Researcher: The target is a type II toxin-antitoxin system HicB family antitoxin from Pseudomonadota.

Target sequence: MNNTMSYKSYTASMSFDAEDKIIVGRVLDIDDIISFHGESVTEFETNFRMVVDDYISACEKLGAAPEKPASGKLMLRVAPNVHAAALKAAARSGVSLNKWAEQALSAASRKASGQKQTRGQAGTP

Starting nanobody: QVQLVESGGGLVQVGGSLRLSCVVSGSIRRFYIMGWYRQAPGKRREMVADIGSGGTTNYAGSVKGRFTISRDNAKKTSYLQMNNVKPEDTGVYYCRLISDRRYWGQGTQVTVSS

Backbone model:
């Protein structure tokens, strides 16, 4: 269930490849594809730390900020009337303020990013 | 098909220098670690040095200060500069690519002689 390892705010998945007898890792929650493996847990951890340090270094050399995975923790300051309205809306919906806010943020994020849709009909390529 | 080809092995005198190369052919991801490992007869294969795409390096304690790993990302090549070699450095040197799959080269022999 929790087959992950963390280093410098990055998390990697861990899975065993029985054919090659290796532990395969992938850095999660970033767009870049960073994969590695170890033949032992010790080697896996060593290589995980190395790929993270190396990724940060590579981004710096290109003049780019390394992607940071989102933690899921968010602190906001809003106008008092907005805060009061959100409390009332959450109560009417029967959910916590956190859950109500997450739903609102999710909906707003979809609206802001996704105005184009692929059609679900068969078409000539 | 990813292939690793080592070159540059041979006979070298104690205290001398040798440069190994490993060329990767085929399609590979942008971020990967290239490594050099060695195996003496009757011994387990051991790590010598690793280098990431961004230039981060790691060395076995027995070679620190004597060996230098480097890479040319455009040529998909890593280099192991072996200086001040010792008899203990004798063995087959293998190139390794550390990614989501296991990749090893065929090996190149290094023999340190008096």
């Amino acid at each position: 269930m929790n087959n992950t390892m963390s280093y410098k705010s990055y998390t990697a998945s861990m899975s065993f490849d029985a054919e090659d007898k290796i532990i395969v890792g992938r850095v999660l929650d970033i767009d870049d594809i960073i994969s590695f493996h170890g033949e032992s847990v010790t080697e896996f951890e060593t290589n995980f730390r190395m790929v993270v340090d190396d990724y940060i270094s590579a981004c710096e050399k290109l003049g780019a900020a390394p992607e940071k995975p989102a933690s899921g923790k968010l602190m906001l300051r809003v106008a008092p009337n907005v805060h009061a309205a959100a409390l009332k809306a959450a109560a009417r919906s029967g959910v916590s303020l956190n859950k109500w806010a997450e739903q609102a943020l999710s909906a707003a994020s979809r609206k802001a990013s996704g105005q184009k849709q692929t059609r679900g009909q068969a078409g000539t390529p | 098909q990813v292939q690793l080809v080592e070159s540059g092995g041979g006979l070298v005198q104690v205290g001398g220098s040798l440069r190994l190369s490993c060329v990767v052919s085929g399609s590979i991801r942008r971020f990967y670690i290239m490594g050099w490992y060695r195996q003496a007869p009757g011994k387990r294969r051991e790590m010598v040095a690793d280098i990431g795409s961004g230039g981060t390096t790691n060395y076995a304690g027995s070679v620190k200060g004597r060996f230098t790993i480097s890479r040319d990302n455009a040529k998909k090549t890593s280099y192991l500069q072996m200086n001040n070699v010792k008899p203990e450095d004798t063995g087959v040197y293998y190139c390794r690519l550390i990614s989501d799959r296991r990749y090893w080269g065929q090996g190149t022999q290094v023999t340190v002689s008096s």

Modeller: All structures here are computed, and each change's effect is inferred from the predicted interface rather than measured.

Researcher: Numbering sequentially along each chain, what does Arg102His do in the nanobody's CDR3?

Modeller: It leaves predicted binding about the same. Arginine packs against the target's Asp20 and Ile22 and forms a salt bridge with Asp20, while histidine rests against the target's His37 instead. The new contact may offset the old ones. The starting sequence remains the working design.

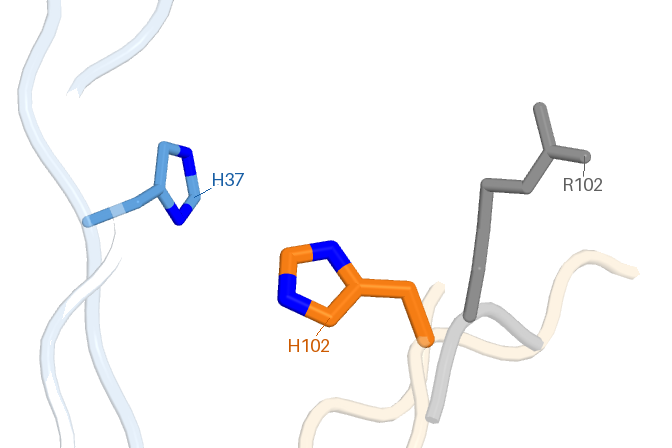
Arg102His beside target His37, with the old binder laid onto the new pose, the old side chain gray, the new one orange and target residues blue. Here and below, any dashes link polar atoms that lie close in one sampled model; a bond that most other predictions lack is treated as absent in the text.

Researcher: What about Asp50Ile in CDR2?

Modeller: No real change in affinity is expected. Both side chains lie against the target's Met50. Isoleucine might seem the more natural partner for a greasy methionine, but it adds no contact, and the change is not kept.

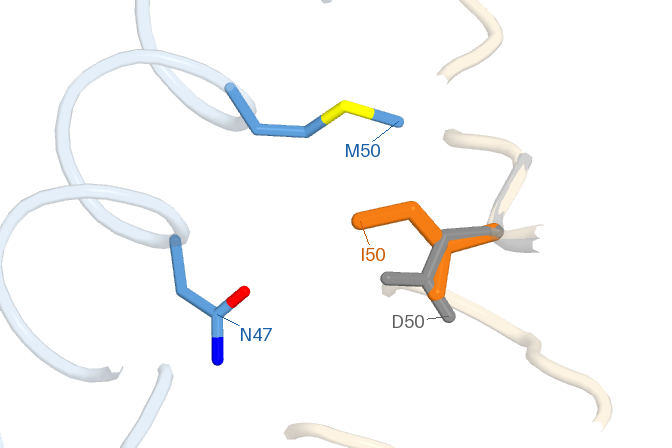
Asp50Ile with target Asn47 and Met50.

Researcher: And Phe31Ser+Ile33Val in CDR1?

Modeller: The pair is predicted to diminish binding sharply. The binder's Phe31 normally sits against target Asp32, Ile34 and Tyr55, and its Ile33 against target Met50 and Val51. With both shortened, no reliable docking emerges. Losing so much hydrophobic surface is a plausible cause, though the two effects can't be separated.

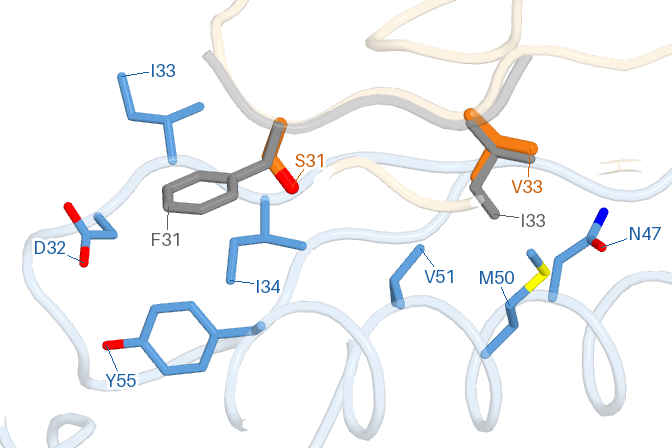
Phe31Ser+Ile33Val laid onto the earlier pose, with target Asp32, Ile34, Met50, Val51 and Tyr55.

Researcher: How does Ser53Arg in CDR2 fare?

Modeller: It performs on a par with the working design in silico. The hydrogen bond to target Asp54 involves the backbone and survives the swap. Elsewhere, contacts are traded: the binder's Arg29 and Phe31 lose some packing, its Tyr32 and Ile33 gain some, and its Arg101 pairs with target Asp20. Serine stays.

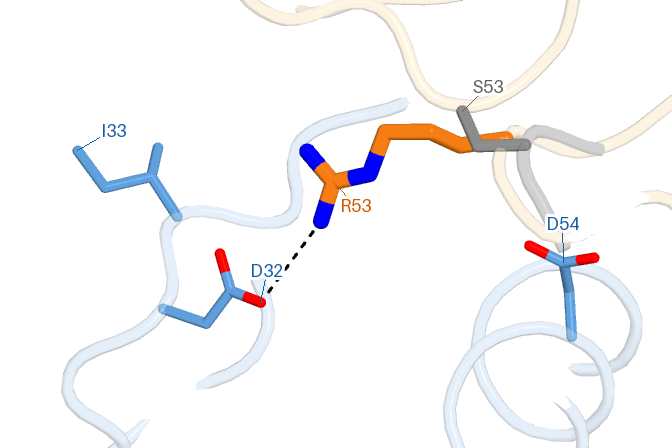
Ser53Arg with target Asp32, Ile33 and Asp54.

Researcher: What happens with Arg96Leu+Leu97Gln in CDR3?

Modeller: This variant outperforms the starting sequence in silico and becomes the working design. Arg96 had a hydrogen bond to target His37 and salt bridges to Glu39 and Glu43, whereas leucine only grazes His37. At position 97, a glancing contact with His37 gives way to no consistent contact. These losses don't explain the gain. The loop may settle differently, but neither change can be credited alone.

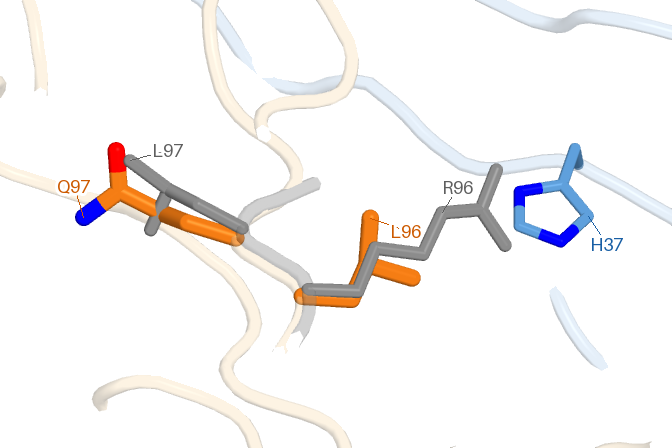
Arg96Leu+Leu97Gln near target His37, with the old binder laid onto the new pose.

Researcher: On that background, what does Asp100Asn do in CDR3?

Modeller: It is expected to reduce affinity greatly, so aspartate stays. Asp100 lies against the target's Ile33, while asparagine loses that contact and just brushes target Ser35. The two are nearly the same size, so the charge or hydrogen-bonding pattern may help hold the loop in position.

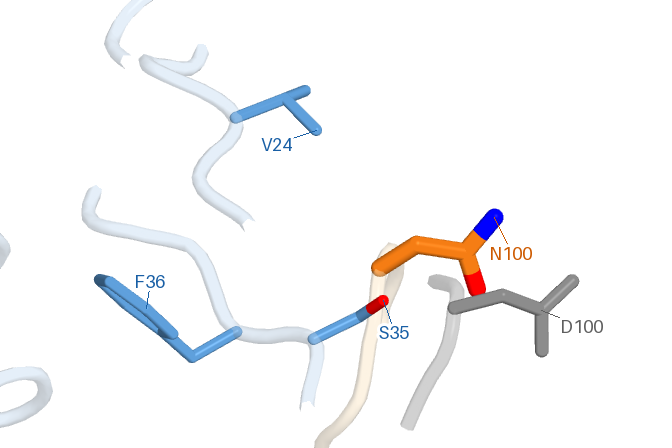
Asp100Asn with target Val24, Ser35 and Phe36, the old binder laid onto the new pose.

Researcher: And Arg102Phe?

Modeller: It underperforms badly in silico and is set aside. In the working design, Arg102 touches target Asp20, Ile22 and His37, with a salt bridge to Asp20. Phenylalanine retains only the His37 contact. A ring with neither charge nor hydrogen-bonding groups may be a poor match for this largely polar patch.

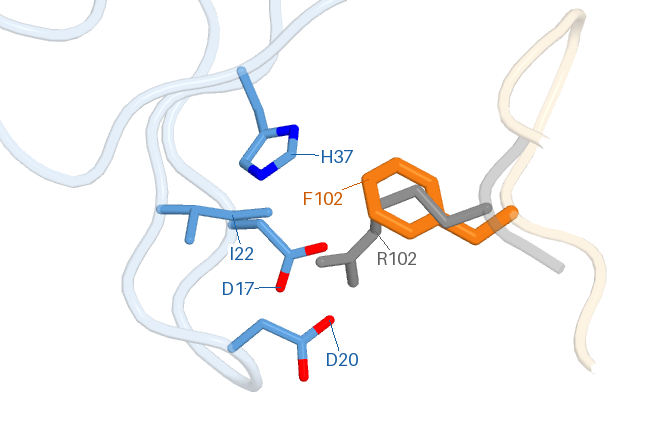
Arg102Phe with target Asp17, Asp20, Ile22 and His37.

Researcher: What about Arg29Ile+Gly55Ala, across CDR1 and CDR2?

Modeller: Together they are predicted to diminish binding substantially and are not kept. Binder position 29 still leans on target Ile33, and position 55 keeps its backbone hydrogen bond to target Asp54, so the contacts offer no explanation. Alanine could restrict a turn that needs glycine's flexibility, but either change might be responsible.

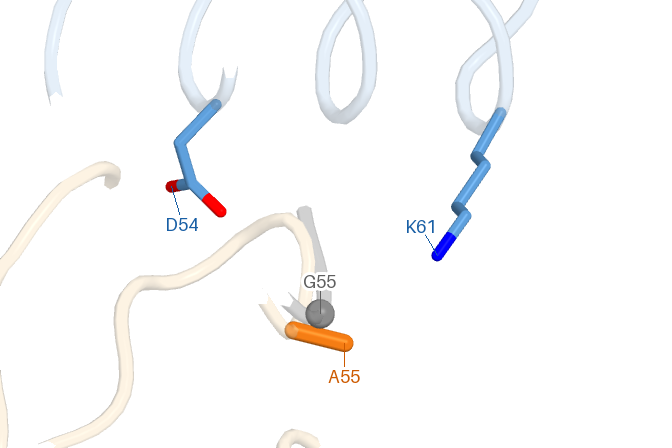
The Gly55Ala change with target Asp54 and Lys61.

Researcher: How does Gly54Ala in CDR2 do?

Modeller: A large drop in affinity is expected, so glycine stays. The backbone hydrogen bonds to target Asp54 and Lys61 persist, and the new methyl group meets Asp54, Ser57 and Ala58 on the target's helix. More contact need not mean a better fit: the methyl may crowd the helix or strain the loop.

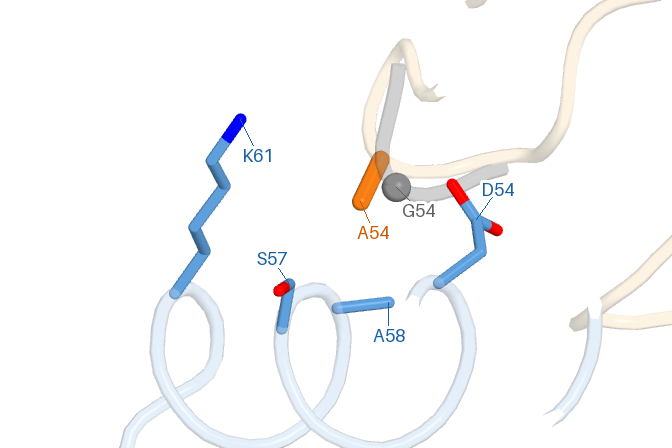
Gly54Ala with target Asp54, Ser57, Ala58 and Lys61.

Researcher: What comes of Ile33His+Ser53Asn?

Modeller: The variant falls far behind the working design in silico and is dropped. Histidine touches target Val51 as the binder's isoleucine did, and asparagine preserves the backbone bond to target Asp54. A polar ring may suit valine less well than isoleucine does, but the contacts don't single out either change.

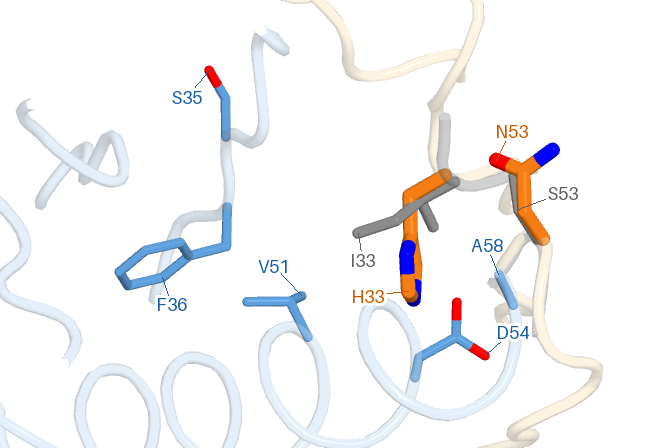
Ile33His+Ser53Asn with target Ser35, Phe36, Val51, Asp54 and Ala58.

Researcher: And Arg102Met?

Modeller: It is predicted to diminish binding markedly, so arginine remains. Methionine still reaches target Ile22 and His37 but loses Asp20, and a new salt bridge from the binder's Arg44 to target Glu39 doesn't make up the difference. As with phenylalanine, a nonpolar side chain seems ill suited here.

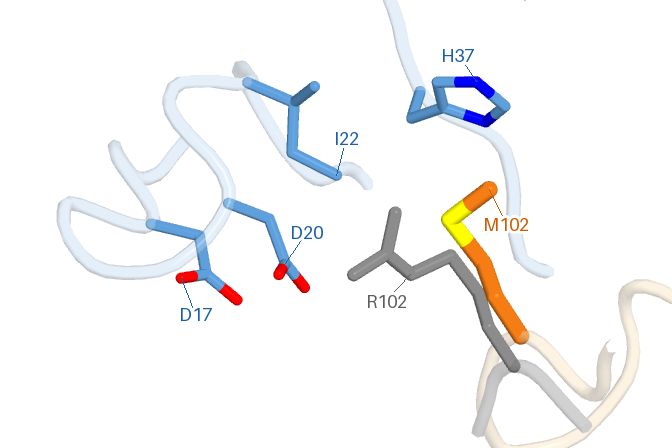
Arg102Met with target Asp17, Asp20, Ile22 and His37.

Researcher: What does Ile98Ser do in CDR3?

Modeller: Predicted binding is essentially unchanged, and the change is not adopted. Isoleucine rests on target Ser35 and His37, while serine hardly reaches His37. The binder's Arg102 gains a salt bridge to target Glu43, and its Phe31 loses contact with target Cys59 and Leu62. Bulk at position 98 appears dispensable.

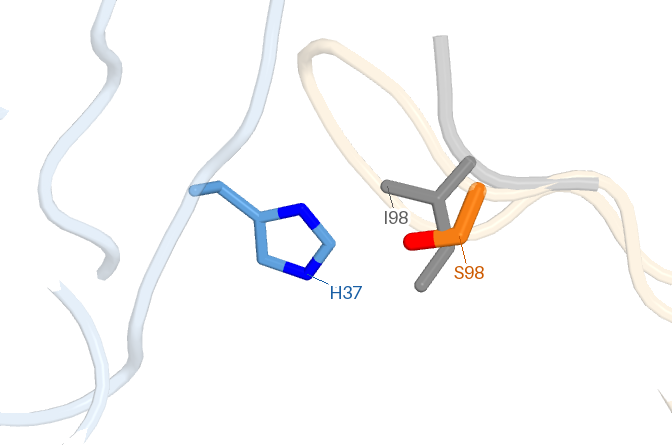
Ile98Ser near target His37, with the old binder laid onto the new pose.

Researcher: What about Arg29Gly?

Modeller: That is expected to reduce affinity, so it is left out. Arginine lies against the target's Ile33, and glycine makes no lasting contact. Arginine's long carbon stem can provide useful packing, although the poor result for the pair containing Arg29Ile suggests that touching this residue may not be enough.

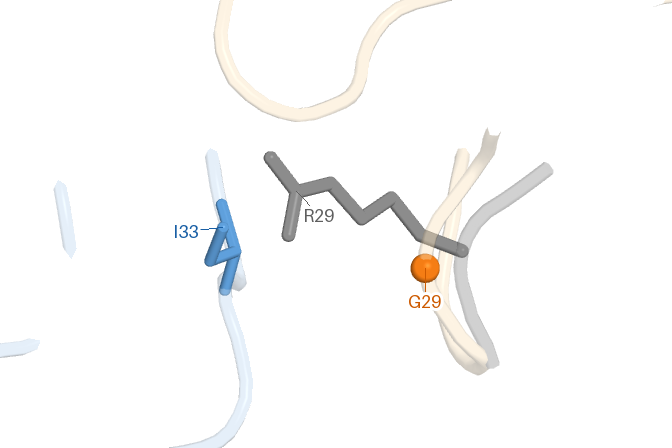
Arg29Gly with target Ile33.

Researcher: How does Ser99Met in CDR3 fare?

Modeller: It underperforms by a wide margin in silico, and serine is retained. Both residues make a backbone hydrogen bond to Ser35 on the target's strand, and the binder's Thr56 even gains contact with target Met50. The contacts don't account for the loss. Perhaps a small polar residue better supports the loop's shape.

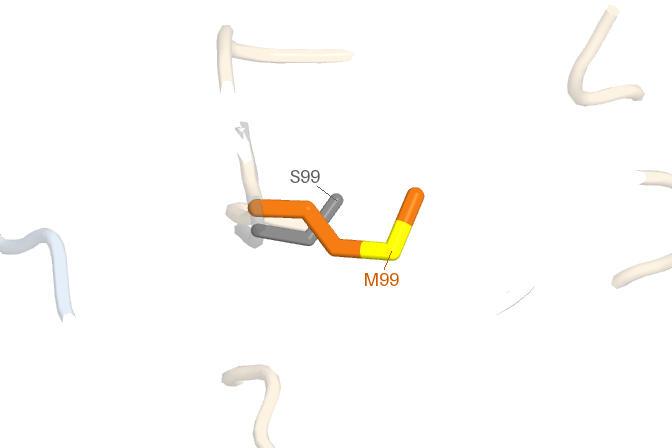
Ser99Met, with no target residue close enough to be drawn.

Researcher: And Gly52Lys+Gly54Ser in CDR2?

Modeller: The pair is predicted to diminish binding severely and is discarded. The binder's Gly52 only skims target Asp54, while its Gly54 bonds through the backbone to Asp54 and Lys61. With side chains at both positions, no dependable binding arrangement is found. The loop may need to lie too close to the helix to accommodate them.

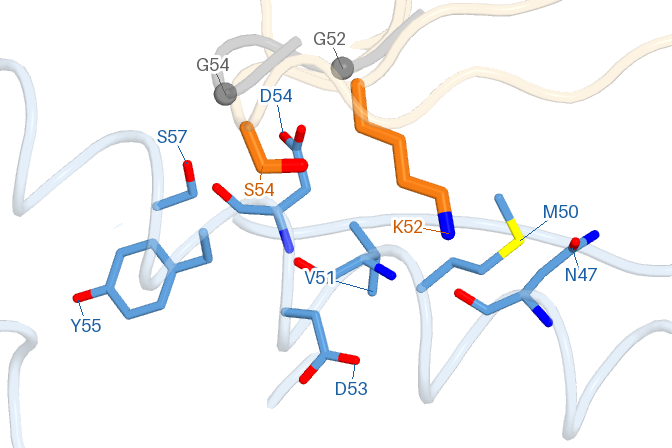
Gly52Lys+Gly54Ser laid onto the earlier pose, with target Met50, Val51, Asp54 and Ser57.

Researcher: What does Gly52Thr do by itself?

Modeller: It is expected to reduce affinity drastically, so glycine stays. Although Gly52 scarcely contacts target Asp54, replacing it is enough to leave the complex without a trustworthy pose. Its value probably lies in taking up little room or allowing an unusual backbone shape.

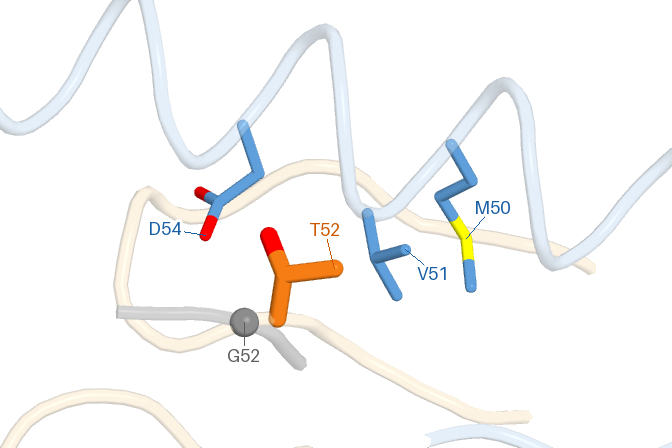
Gly52Thr with target Met50, Val51 and Asp54.

Researcher: What happens with Arg102Lys?

Modeller: It is predicted to boost binding and joins Arg96Leu+Leu97Gln in the working design. Lysine gives up arginine's packing and its salt bridge to target Asp20, and forms a hydrogen bond to target His37. The binder's Phe31 also loses target Cys59 and Leu62. So that salt bridge appears unnecessary at this position. With histidine tolerated earlier, and phenylalanine and methionine faring poorly, the likely preference is for a polar side chain able to hydrogen bond.

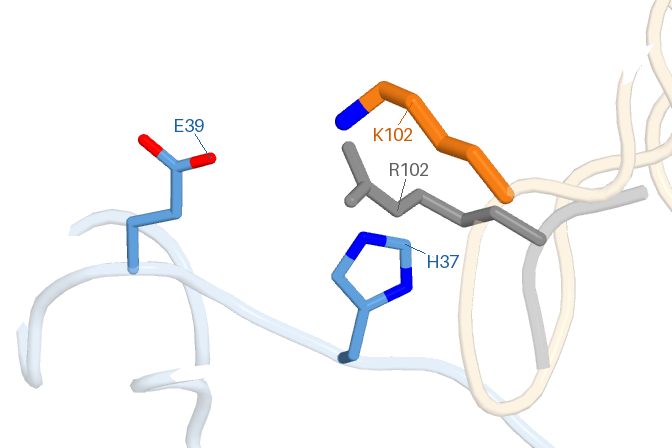
Arg102Lys with target His37 and Glu39, the old binder laid onto the new pose.

Researcher: And Ser53Trp?

Modeller: It strongly underperforms the working design in silico and is not taken up. Its backbone bond to target Asp54 remains, but the binder's Thr56 loses both its packing and its backbone bond to that aspartate. A broad, rigid ring may disturb the loop in a way that flexible arginine did not.

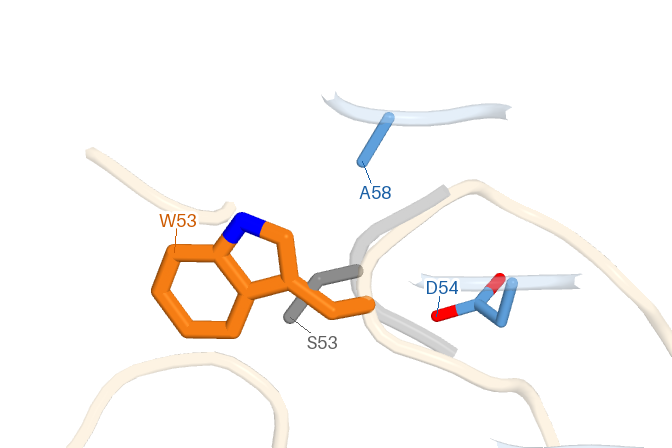
Ser53Trp with target Asp54 and Ala58.

Researcher: What about Ser53Arg+Thr56Asn?

Modeller: A steep loss of affinity is expected, and neither change is kept. The binder's Ser53 and Thr56 both bond to target Asp54, with threonine contributing backbone and side-chain hydrogen bonds as well as packing. The variant has no convincing docked structure. Ser53Arg alone was tolerated, which casts suspicion on Thr56Asn, but that was on a different background.

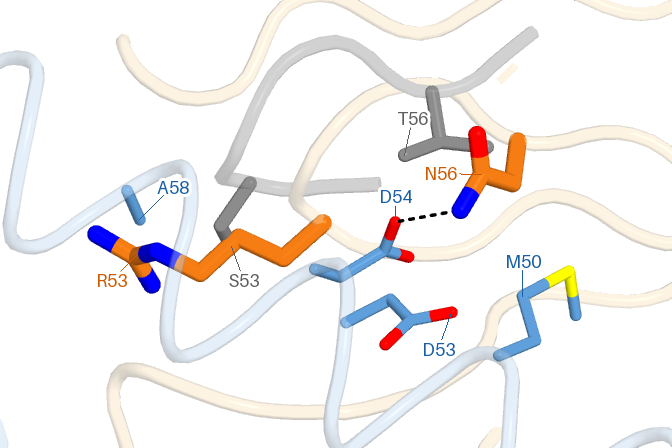
Ser53Arg+Thr56Asn with target Met50, Asp53, Asp54 and Ala58.

Researcher: Which design is best overall?

Modeller: The one carrying Arg96Leu+Leu97Gln+Arg102Lys. It far outperforms the starting nanobody in silico, and its interface is predicted with confidence.

Final sequence: QVQLVESGGGLVQVGGSLRLSCVVSGSIRRFYIMGWYRQAPGKRREMVADIGSGGTTNYAGSVKGRFTISRDNAKKTSYLQMNNVKPEDTGVYYCLQISDRKYWGQGTQVTVSS

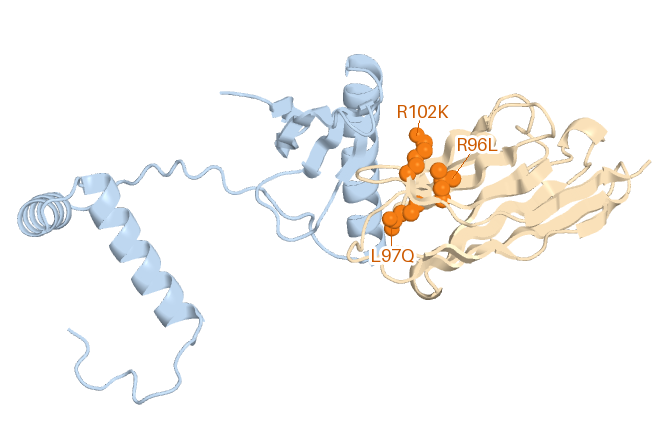
The whole final complex, with the target pale blue, the binder pale orange and the side chains that differ from the start as orange spheres.

Researcher: What does this target want from a binder?

Modeller: The predictions favor a hydrophobic CDR1 core, with Phe31 against target Asp32, Ile34, Tyr55 and Ala58, and the binder's Ile33 against target Met50. Alongside, Arg29 covers target Ile33 and Arg30 pairs with target Asp32.

In CDR2, they favor a compact loop that hydrogen bonds to target Asp54, with glycines at 52 and 54, and probably Gly55 and Thr56 left intact.

In CDR3, they favor Leu96 with Gln97, Ser99 bonding through its backbone to target His37, and aspartate at 100. Arg101 forms salt bridges with target Asp17 and Asp20, while lysine at 102 hydrogen bonds to His37.

They argue against shrinking both CDR1 core residues, adding side chains at 52 or 54, tryptophan at 53, methionine at 99, asparagine at 100, and nonpolar residues at 102.